How does a binder grip a site where greasy side chains lie exposed among charged ones? It has to cover the hydrocarbon while leaving the charges either water or a partner. That is the problem posed by this putative sigma-54 modulation protein from Flavobacteriaceae, approached here with a 93-residue helical minibinder. All structures and binding effects described below are predicted, and none has been measured.

The target sequence: MHINIQFVKIKNSDALAEFINQQLEKLQNKYEWLIRAEVFIKWESQAIGKDKICEIELSAPGPRIYAEARADNFELAVKNTVAELEQQLKKRKAVFQNH

The starting binder: SPRARRLARRFFRALAAEDPRSAEDILEFVRSFIERVRRRRRGRRARGRLSAEEIAEEGARQFGRVLERHPDLSQFEAWIIFVRILRRVAAAQ

Folding the sequences together gives this model.
């Protein structure tokens, strides 16, 4: 899976990028047919609490799979986004296996 | 078979045409996937007989025969089958 990470109007973080890659590699190991991931890391500096945002779009045959999450830190936002993506991927895989 | 080969080519062209995908995204996936499969088999047989390109070509040949026998597969079902074929061919090296 090709992973593209964009830090939207915030400073790049090699440590966070590595964490994102690790999380998505775990996902790819379960869903080897994933082609590409677009990751957007955002900060809402004006928000009070849960001001760290992760958005991820996965490319696969058929409709795109999208999730986003807000948290008090970026790592938690990433983990929550990936967890939501996995729930959607389980549904996609179940439809294939049931038919 | 020429028909099987034509069916595989048509499938990959259609897959690559879905925005934002391109033929390069599909090729990068295939190359990267083969490298991951071969890395897991290091220590047993670090060098396969076939190059990554040859593995991909054999995978596509086998996939084309599946498309020929199963013309009613959805794009998603066909892609999953291709990935499984590719893993099997890469692992045998």

At the outset, the binder's Phe29 in helix 2 and Phe76, Trp79 and Ile80 in helix 4 gather around the target's Trp33, reaching out to its Ile35, Pro61 and Phe96. Salt bridges join binder Asp25 to target Arg36, and binder Arg87 to target Glu32. Each variant applies substitutions to the running best, which begins as this design.

What does F33R/R36T/Q75F/W79M do? Predicted binding is much weaker. Binder Trp79 had hydrogen-bonded to the backbone of target Trp33 and rested against Trp33, Ile35 and Pro61, while binder Phe33 and Gln75 touched target Glu32 and Pro61, respectively. The variant has no reliable pose, so the damage cannot be traced to one substitution.

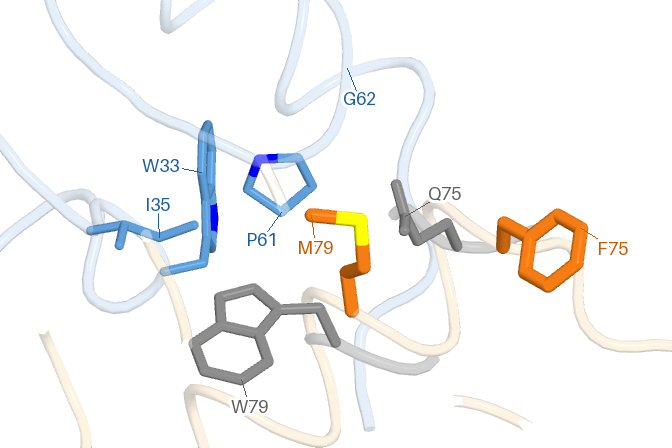
W79M and Q75F near target Trp33, Ile35 and Pro61, with old side chains gray, new ones orange and target residues blue. Here and below, any dashes link polar atoms that lie close in one sampled model; the text follows the consensus of the predictions, so the two can differ.

How does F29L/F33Y fare? It too is predicted to bind far more weakly. The binder's Phe29 had lain along the target loop from Glu32 to Ile35, and a smaller leucine may cover that stretch poorly. With no dependable pose, though, the tyrosine's added hydroxyl cannot be ruled out.

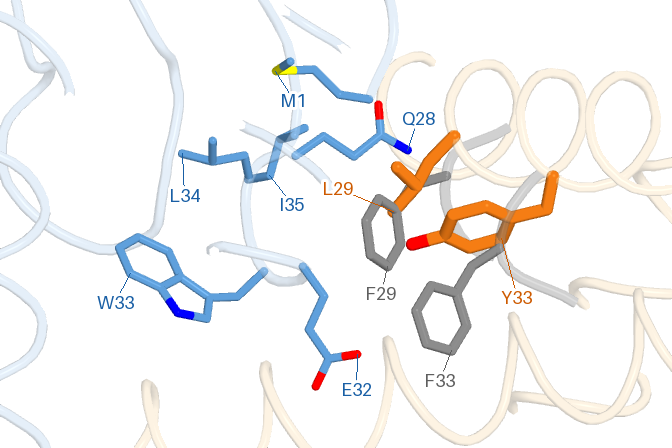
F29L and F33Y beside target Glu32, Trp33, Leu34 and Ile35.

And if the leucine comes with a charge reversal, as F29L/R87E? Predicted binding again falls sharply. Binder Leu29 keeps only target Ile35 from the stretch that phenylalanine covered. Binder Glu87 loses the salt bridge to target Glu32, as expected of two acids. Both losses plausibly contribute.

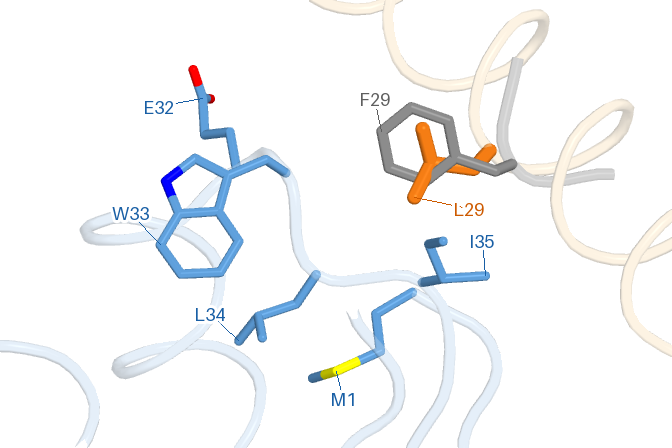
F29L alongside target Glu32, Trp33, Leu34 and Ile35.

What comes of F29I/F33R/E77T/I80V? The result is much weaker predicted binding. These substitutions remove both helix 2 rings facing target Glu32 and shorten binder side chains that touched target Phe96. No convincing pose emerges to show which change matters.

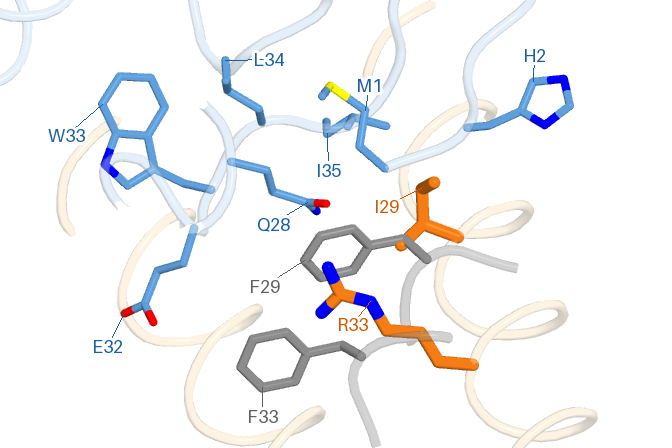
F29I and F33R near target Glu32, Trp33, Leu34 and Ile35.

Where does F76I/E77F lead? Binding is predicted to be far weaker. Binder Phe76 had spanned target Trp33, Pro61, Arg92 and Phe96, with binder Glu77 also against Phe96. A ring placed one position along may be no replacement, although the pose is too uncertain to tell.

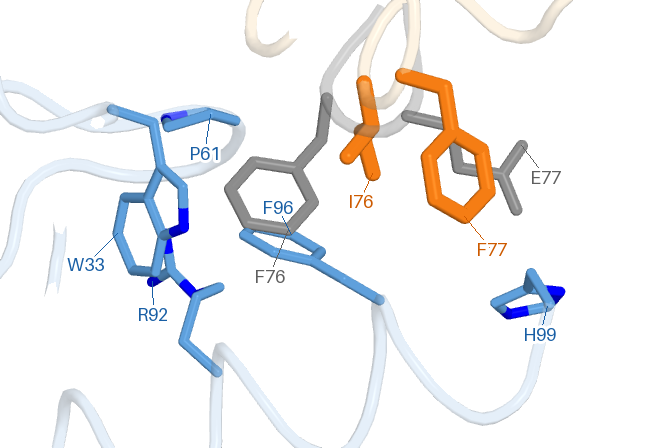
F76I and E77F with target Trp33, Pro61, Arg92 and Phe96.

What is the effect of L15N/P20L/R40N/R87K? Predicted binding is weaker. Binder Lys87 preserves the salt bridge to target Glu32, but polar Asn15 only grazes target Pro61, which leucine had covered. Binder Arg21 also loses its hydrogen bond to the backbone of target Ala60 and sits near the like charge of target Arg36. Those changes seem likelier causes than the lysine.

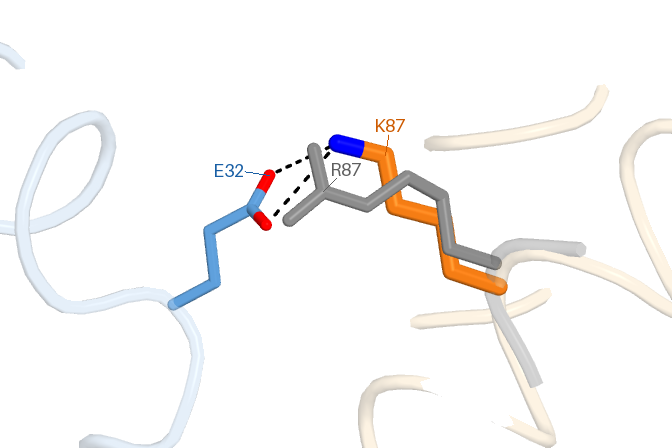
R87K next to target Glu32.

Does P20Q/D25E make a difference? Predicted binding is essentially unchanged, and the starting design remains the running best. Binder Glu25 pairs with target Arg36 just as aspartate did, and position 20 makes no lasting contact either way. The salt bridge seems to accept either length of acid.

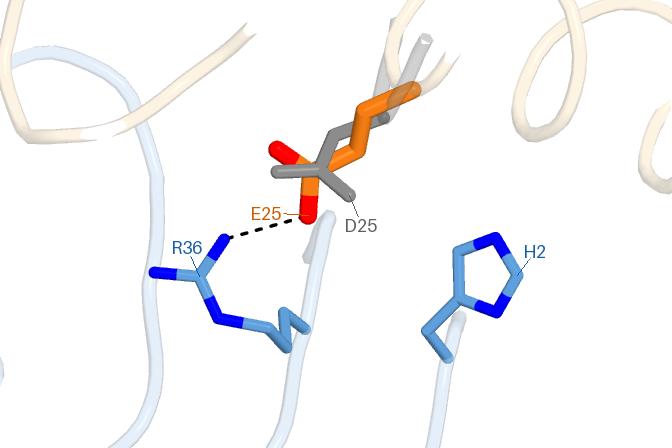
D25E near target His2 and Arg36.

What about D19N/I80V? Predicted binding is stronger, and this variant becomes the running best. Binder Val80 still touches target Trp33 and Phe96, while Asn19, like the aspartate before it, has no persistent partner. Binder Glu77 gains a hydrogen bond to target His99, but the contacts do not clearly explain the improvement.

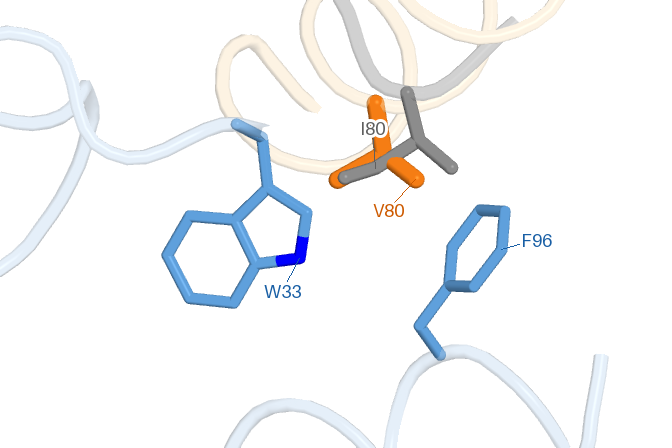
I80V beside target Trp33 and Phe96.

How does the new running best respond to F29Y/F76A? It is predicted to bind more weakly. Binder Tyr29 retains target Leu34 and Ile35 and adds a hydrogen bond to the Glu32 backbone. Binder Ala76 touches target Pro61 and Phe96 but gives up Trp33 and Arg92. The missing ring may cost more than the hydrogen bond returns.

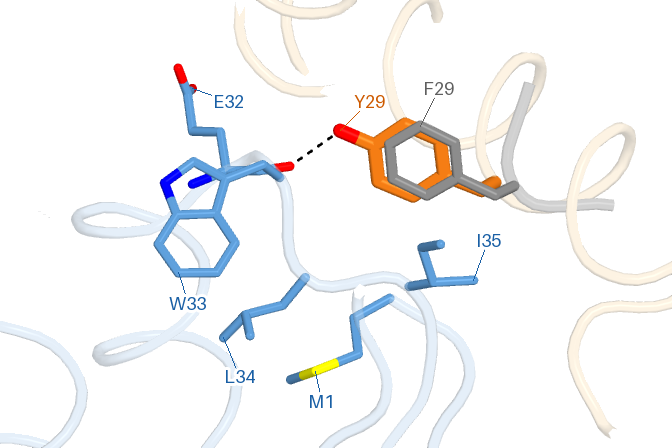
F29Y along target Glu32, Trp33, Leu34 and Ile35.

What happens with F33M/Q75H/E77Y/R84K? Predicted binding weakens greatly. The binder's Met33, His75 and Lys84 let go of target Glu32, Pro61 and Phe96, respectively, and binder Arg40 loses its links to target Asn29 and Glu32. Binder Tyr77 hydrogen-bonds to the backbone of target Phe96 and leans on His99, which apparently cannot offset such scattered losses.

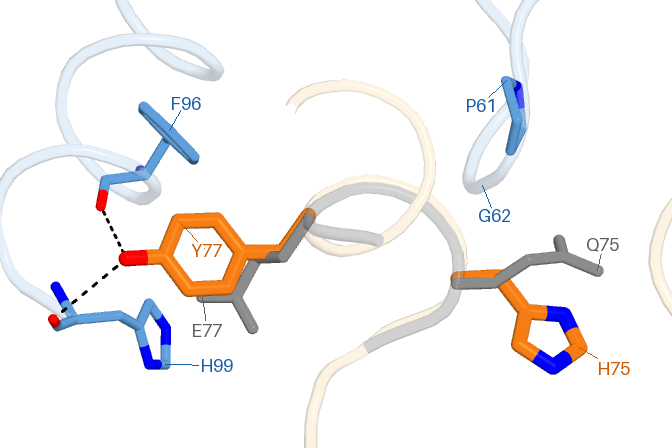
E77Y and Q75H near target Pro61, Phe96 and His99.

How do the lysines of V83K/R87K behave? They give far weaker predicted binding. Binder Val83 had rested on target Trp33, whereas Lys83 hydrogen-bonds to the backbone of target Glu32 and Leu34. The pose moves, and the salt bridges from binder positions 25 and 87 disappear. Since Lys87 held its bridge in an earlier variant, the charge introduced beside Trp33 is the likelier cause.

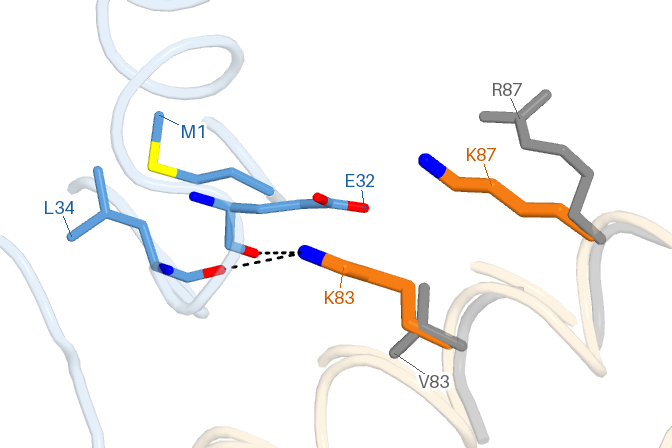
V83K and R87K near target Glu32 and Leu34, with the old binder laid onto the new pose.

What does P2R/F29H/E77Q/R84E bring? Predicted binding is weaker. Binder His29 hydrogen-bonds to the backbone of target Glu32 and Leu34, but keeps only Ile35 as a packing partner. Binder Gln77 loses the hydrogen bond to target His99, and Glu84 drops arginine's contact with target Phe96. Once more, new backbone hydrogen bonds appear not to repay lost packing.

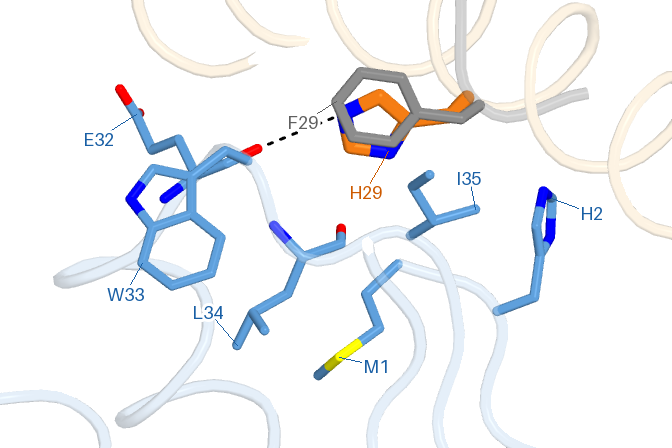
F29H beside target Glu32, Leu34 and Ile35.

Next, what of Q62R/E77Q/W79L/I81T? Modelled binding is much weaker. Binder Trp79 and Glu77 had both hydrogen-bonded to the target, while Gln62 and Ile81 made no lasting contact with it. Changes away from the interface can still unsettle a helical bundle, and without a trustworthy pose the cause stays open.

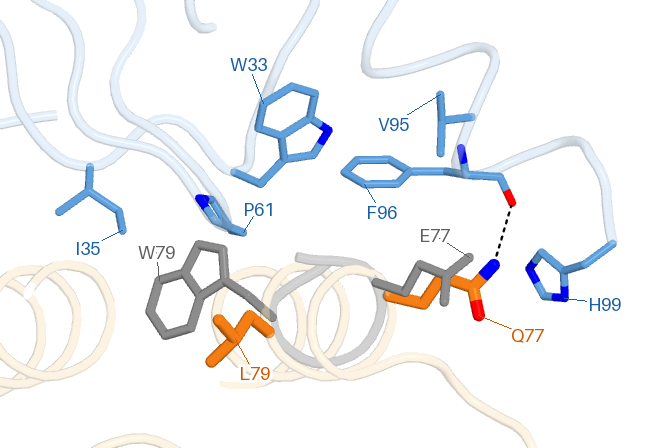
E77Q and W79L among target Trp33, Ile35, Pro61, Phe96 and His99.

How does R21I/W79L turn out? This pair has stronger predicted binding and becomes the running best. Binder Arg21 had sat close to the like-charged target Arg36, whereas Ile21 nestles against target Ile35 and Ser59. Binder Leu79 still touches target Trp33, Ile35 and Pro61, so tryptophan's hydrogen bond is dispensable in this setting.

Nearby, binder Leu15 reaches target Ile35, the backbone of binder Pro20 hydrogen-bonds to target Ser59, and binder Asp25 bonds to target His2. Trading repulsion for hydrophobic contact is a plausible explanation, though neither substitution is tested alone.

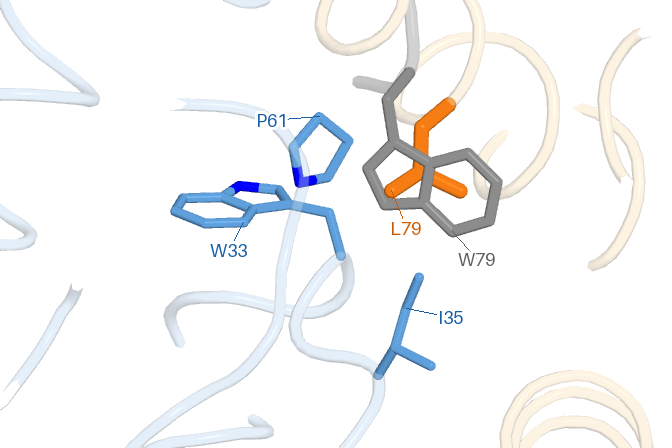
W79L with target Trp33, Ile35 and Pro61.

What follows from E77Q/R84E? Predicted binding drops steeply. Binder Glu77 had touched target Phe96 and binder Arg84 had brushed His99, but neither replacement holds a contact. The binder also shifts, pulling its Leu15, Ile21 and Gln75 away from target Ile35, Ser59 and Pro61, respectively. The small local losses do not readily explain that movement.

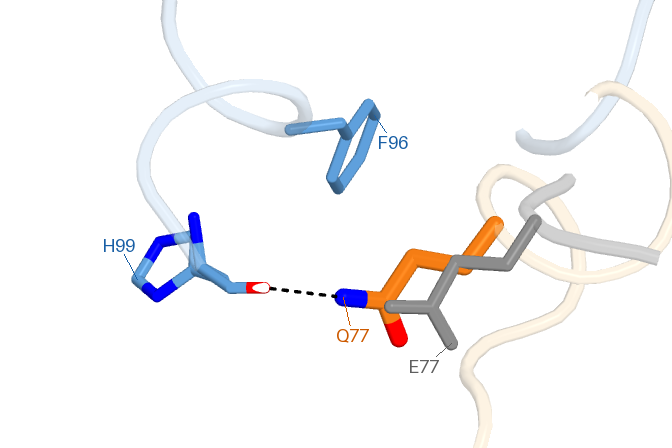
E77Q near target Phe96 and His99.

How does I21V/F33Y/F76Y/E77Q compare? Its predicted binding is far weaker. Binder Tyr76 retains target Trp33 and Phe96, but the shorter Val21 loses target Ser59, and Tyr33 only skims target Glu32. The hydrogen bonds from binder Pro20 and Asp25 vanish too. Loosening around binder position 21 may contribute, as may the cost of accommodating the new hydroxyls.

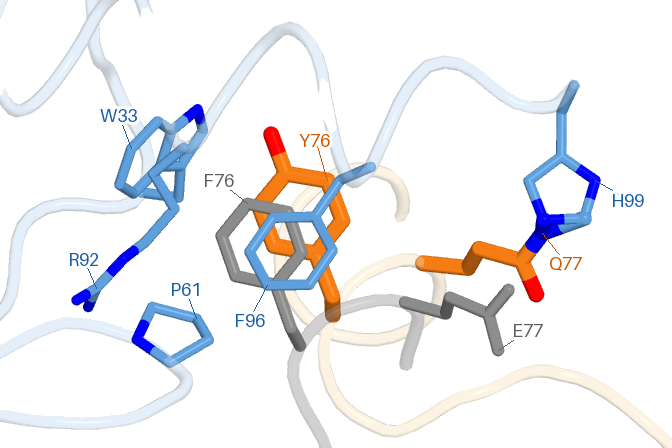
F76Y and E77Q with target Trp33, Pro61, Phe96 and His99.

What is the outcome of S22T/F33L/D72G/E77Q? Predicted binding is stronger, making this the running best. Binder Leu33 has only slight contact with target Glu32, against which binder Arg87 now packs. The binder's Thr22, Gly72 and Gln77 have no steady partners on the target, so the contacts explain little of the gain. Gln77 is tolerated here, which casts suspicion on R84E in the earlier E77Q/R84E pair.

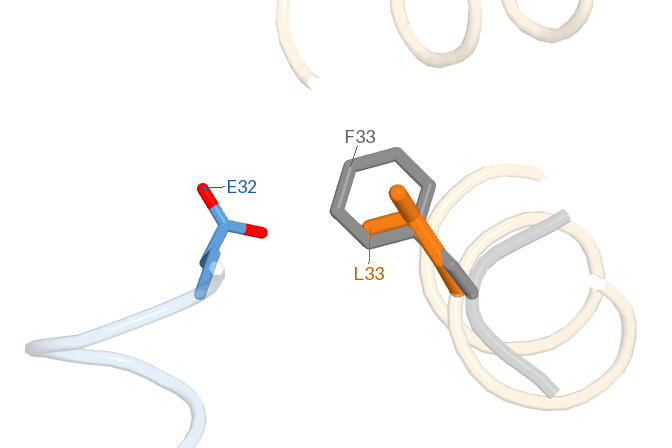
F33L next to target Glu32.

What does R36Q/F76W do? Binding is predicted to be much weaker. Binder Gln36 loses arginine's hydrogen bond to target Gln28. Binder Trp76 spreads across target Pro61, Gly62, Pro63, Arg92, Val95 and Phe96 but leaves Trp33. The pose changes, and binder Leu15 loses target Ile35 and Pro61. The larger ring may gain its contacts by displacing the rest of the interface.

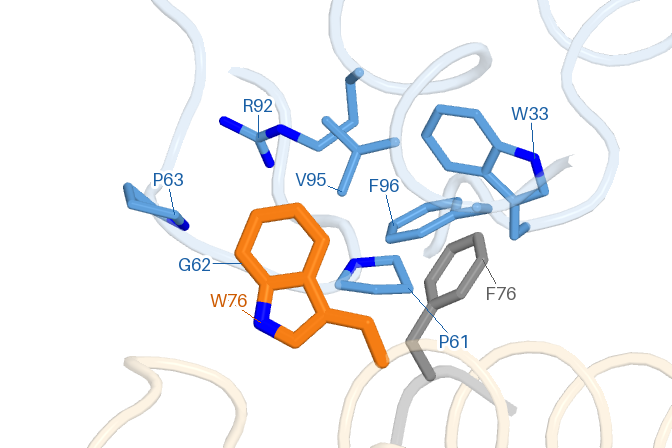
F76W among target Trp33, Pro61, Arg92, Val95 and Phe96.

The overall best design therefore combines D19N/I80V, R21I/W79L and S22T/F33L/D72G/E77Q. Its predicted binding is far stronger than that of the starting binder, and its interface is modelled with confidence.

The final sequence: SPRARRLARRFFRALAAENPITAEDILEFVRSLIERVRRRRRGRRARGRLSAEEIAEEGARQFGRVLERHPGLSQFQALVIFVRILRRVAAAQ

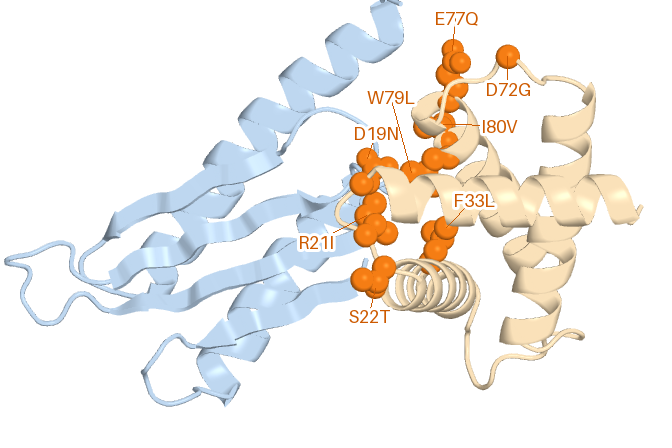
The final complex, with the target pale blue, the binder pale orange and side chains that differ from the start as orange spheres.

For this target, the predictions favor a hydrophobic cover over its Trp33, Ile35, Pro61 and Phe96. The binder supplies it with phenylalanines at 29 and 76, leucines at 15 and 79, and isoleucine at 21. Every variant replacing either phenylalanine has weaker predicted binding, though always alongside other substitutions. Around that core, the predictions favor a binder acid at 25 for target Arg36, a positive side chain at 87 for target Glu32, and arginine at 36 for target Gln28.

The changes to avoid on the binder appear to be a positive charge at 21, lysine at 83, an acid at 84 or 87, and a side chain at 76 that no longer reaches target Trp33. Above all, the predictions favor keeping the hydrophobic core seated over trading it for extra hydrogen bonds or a bulkier ring.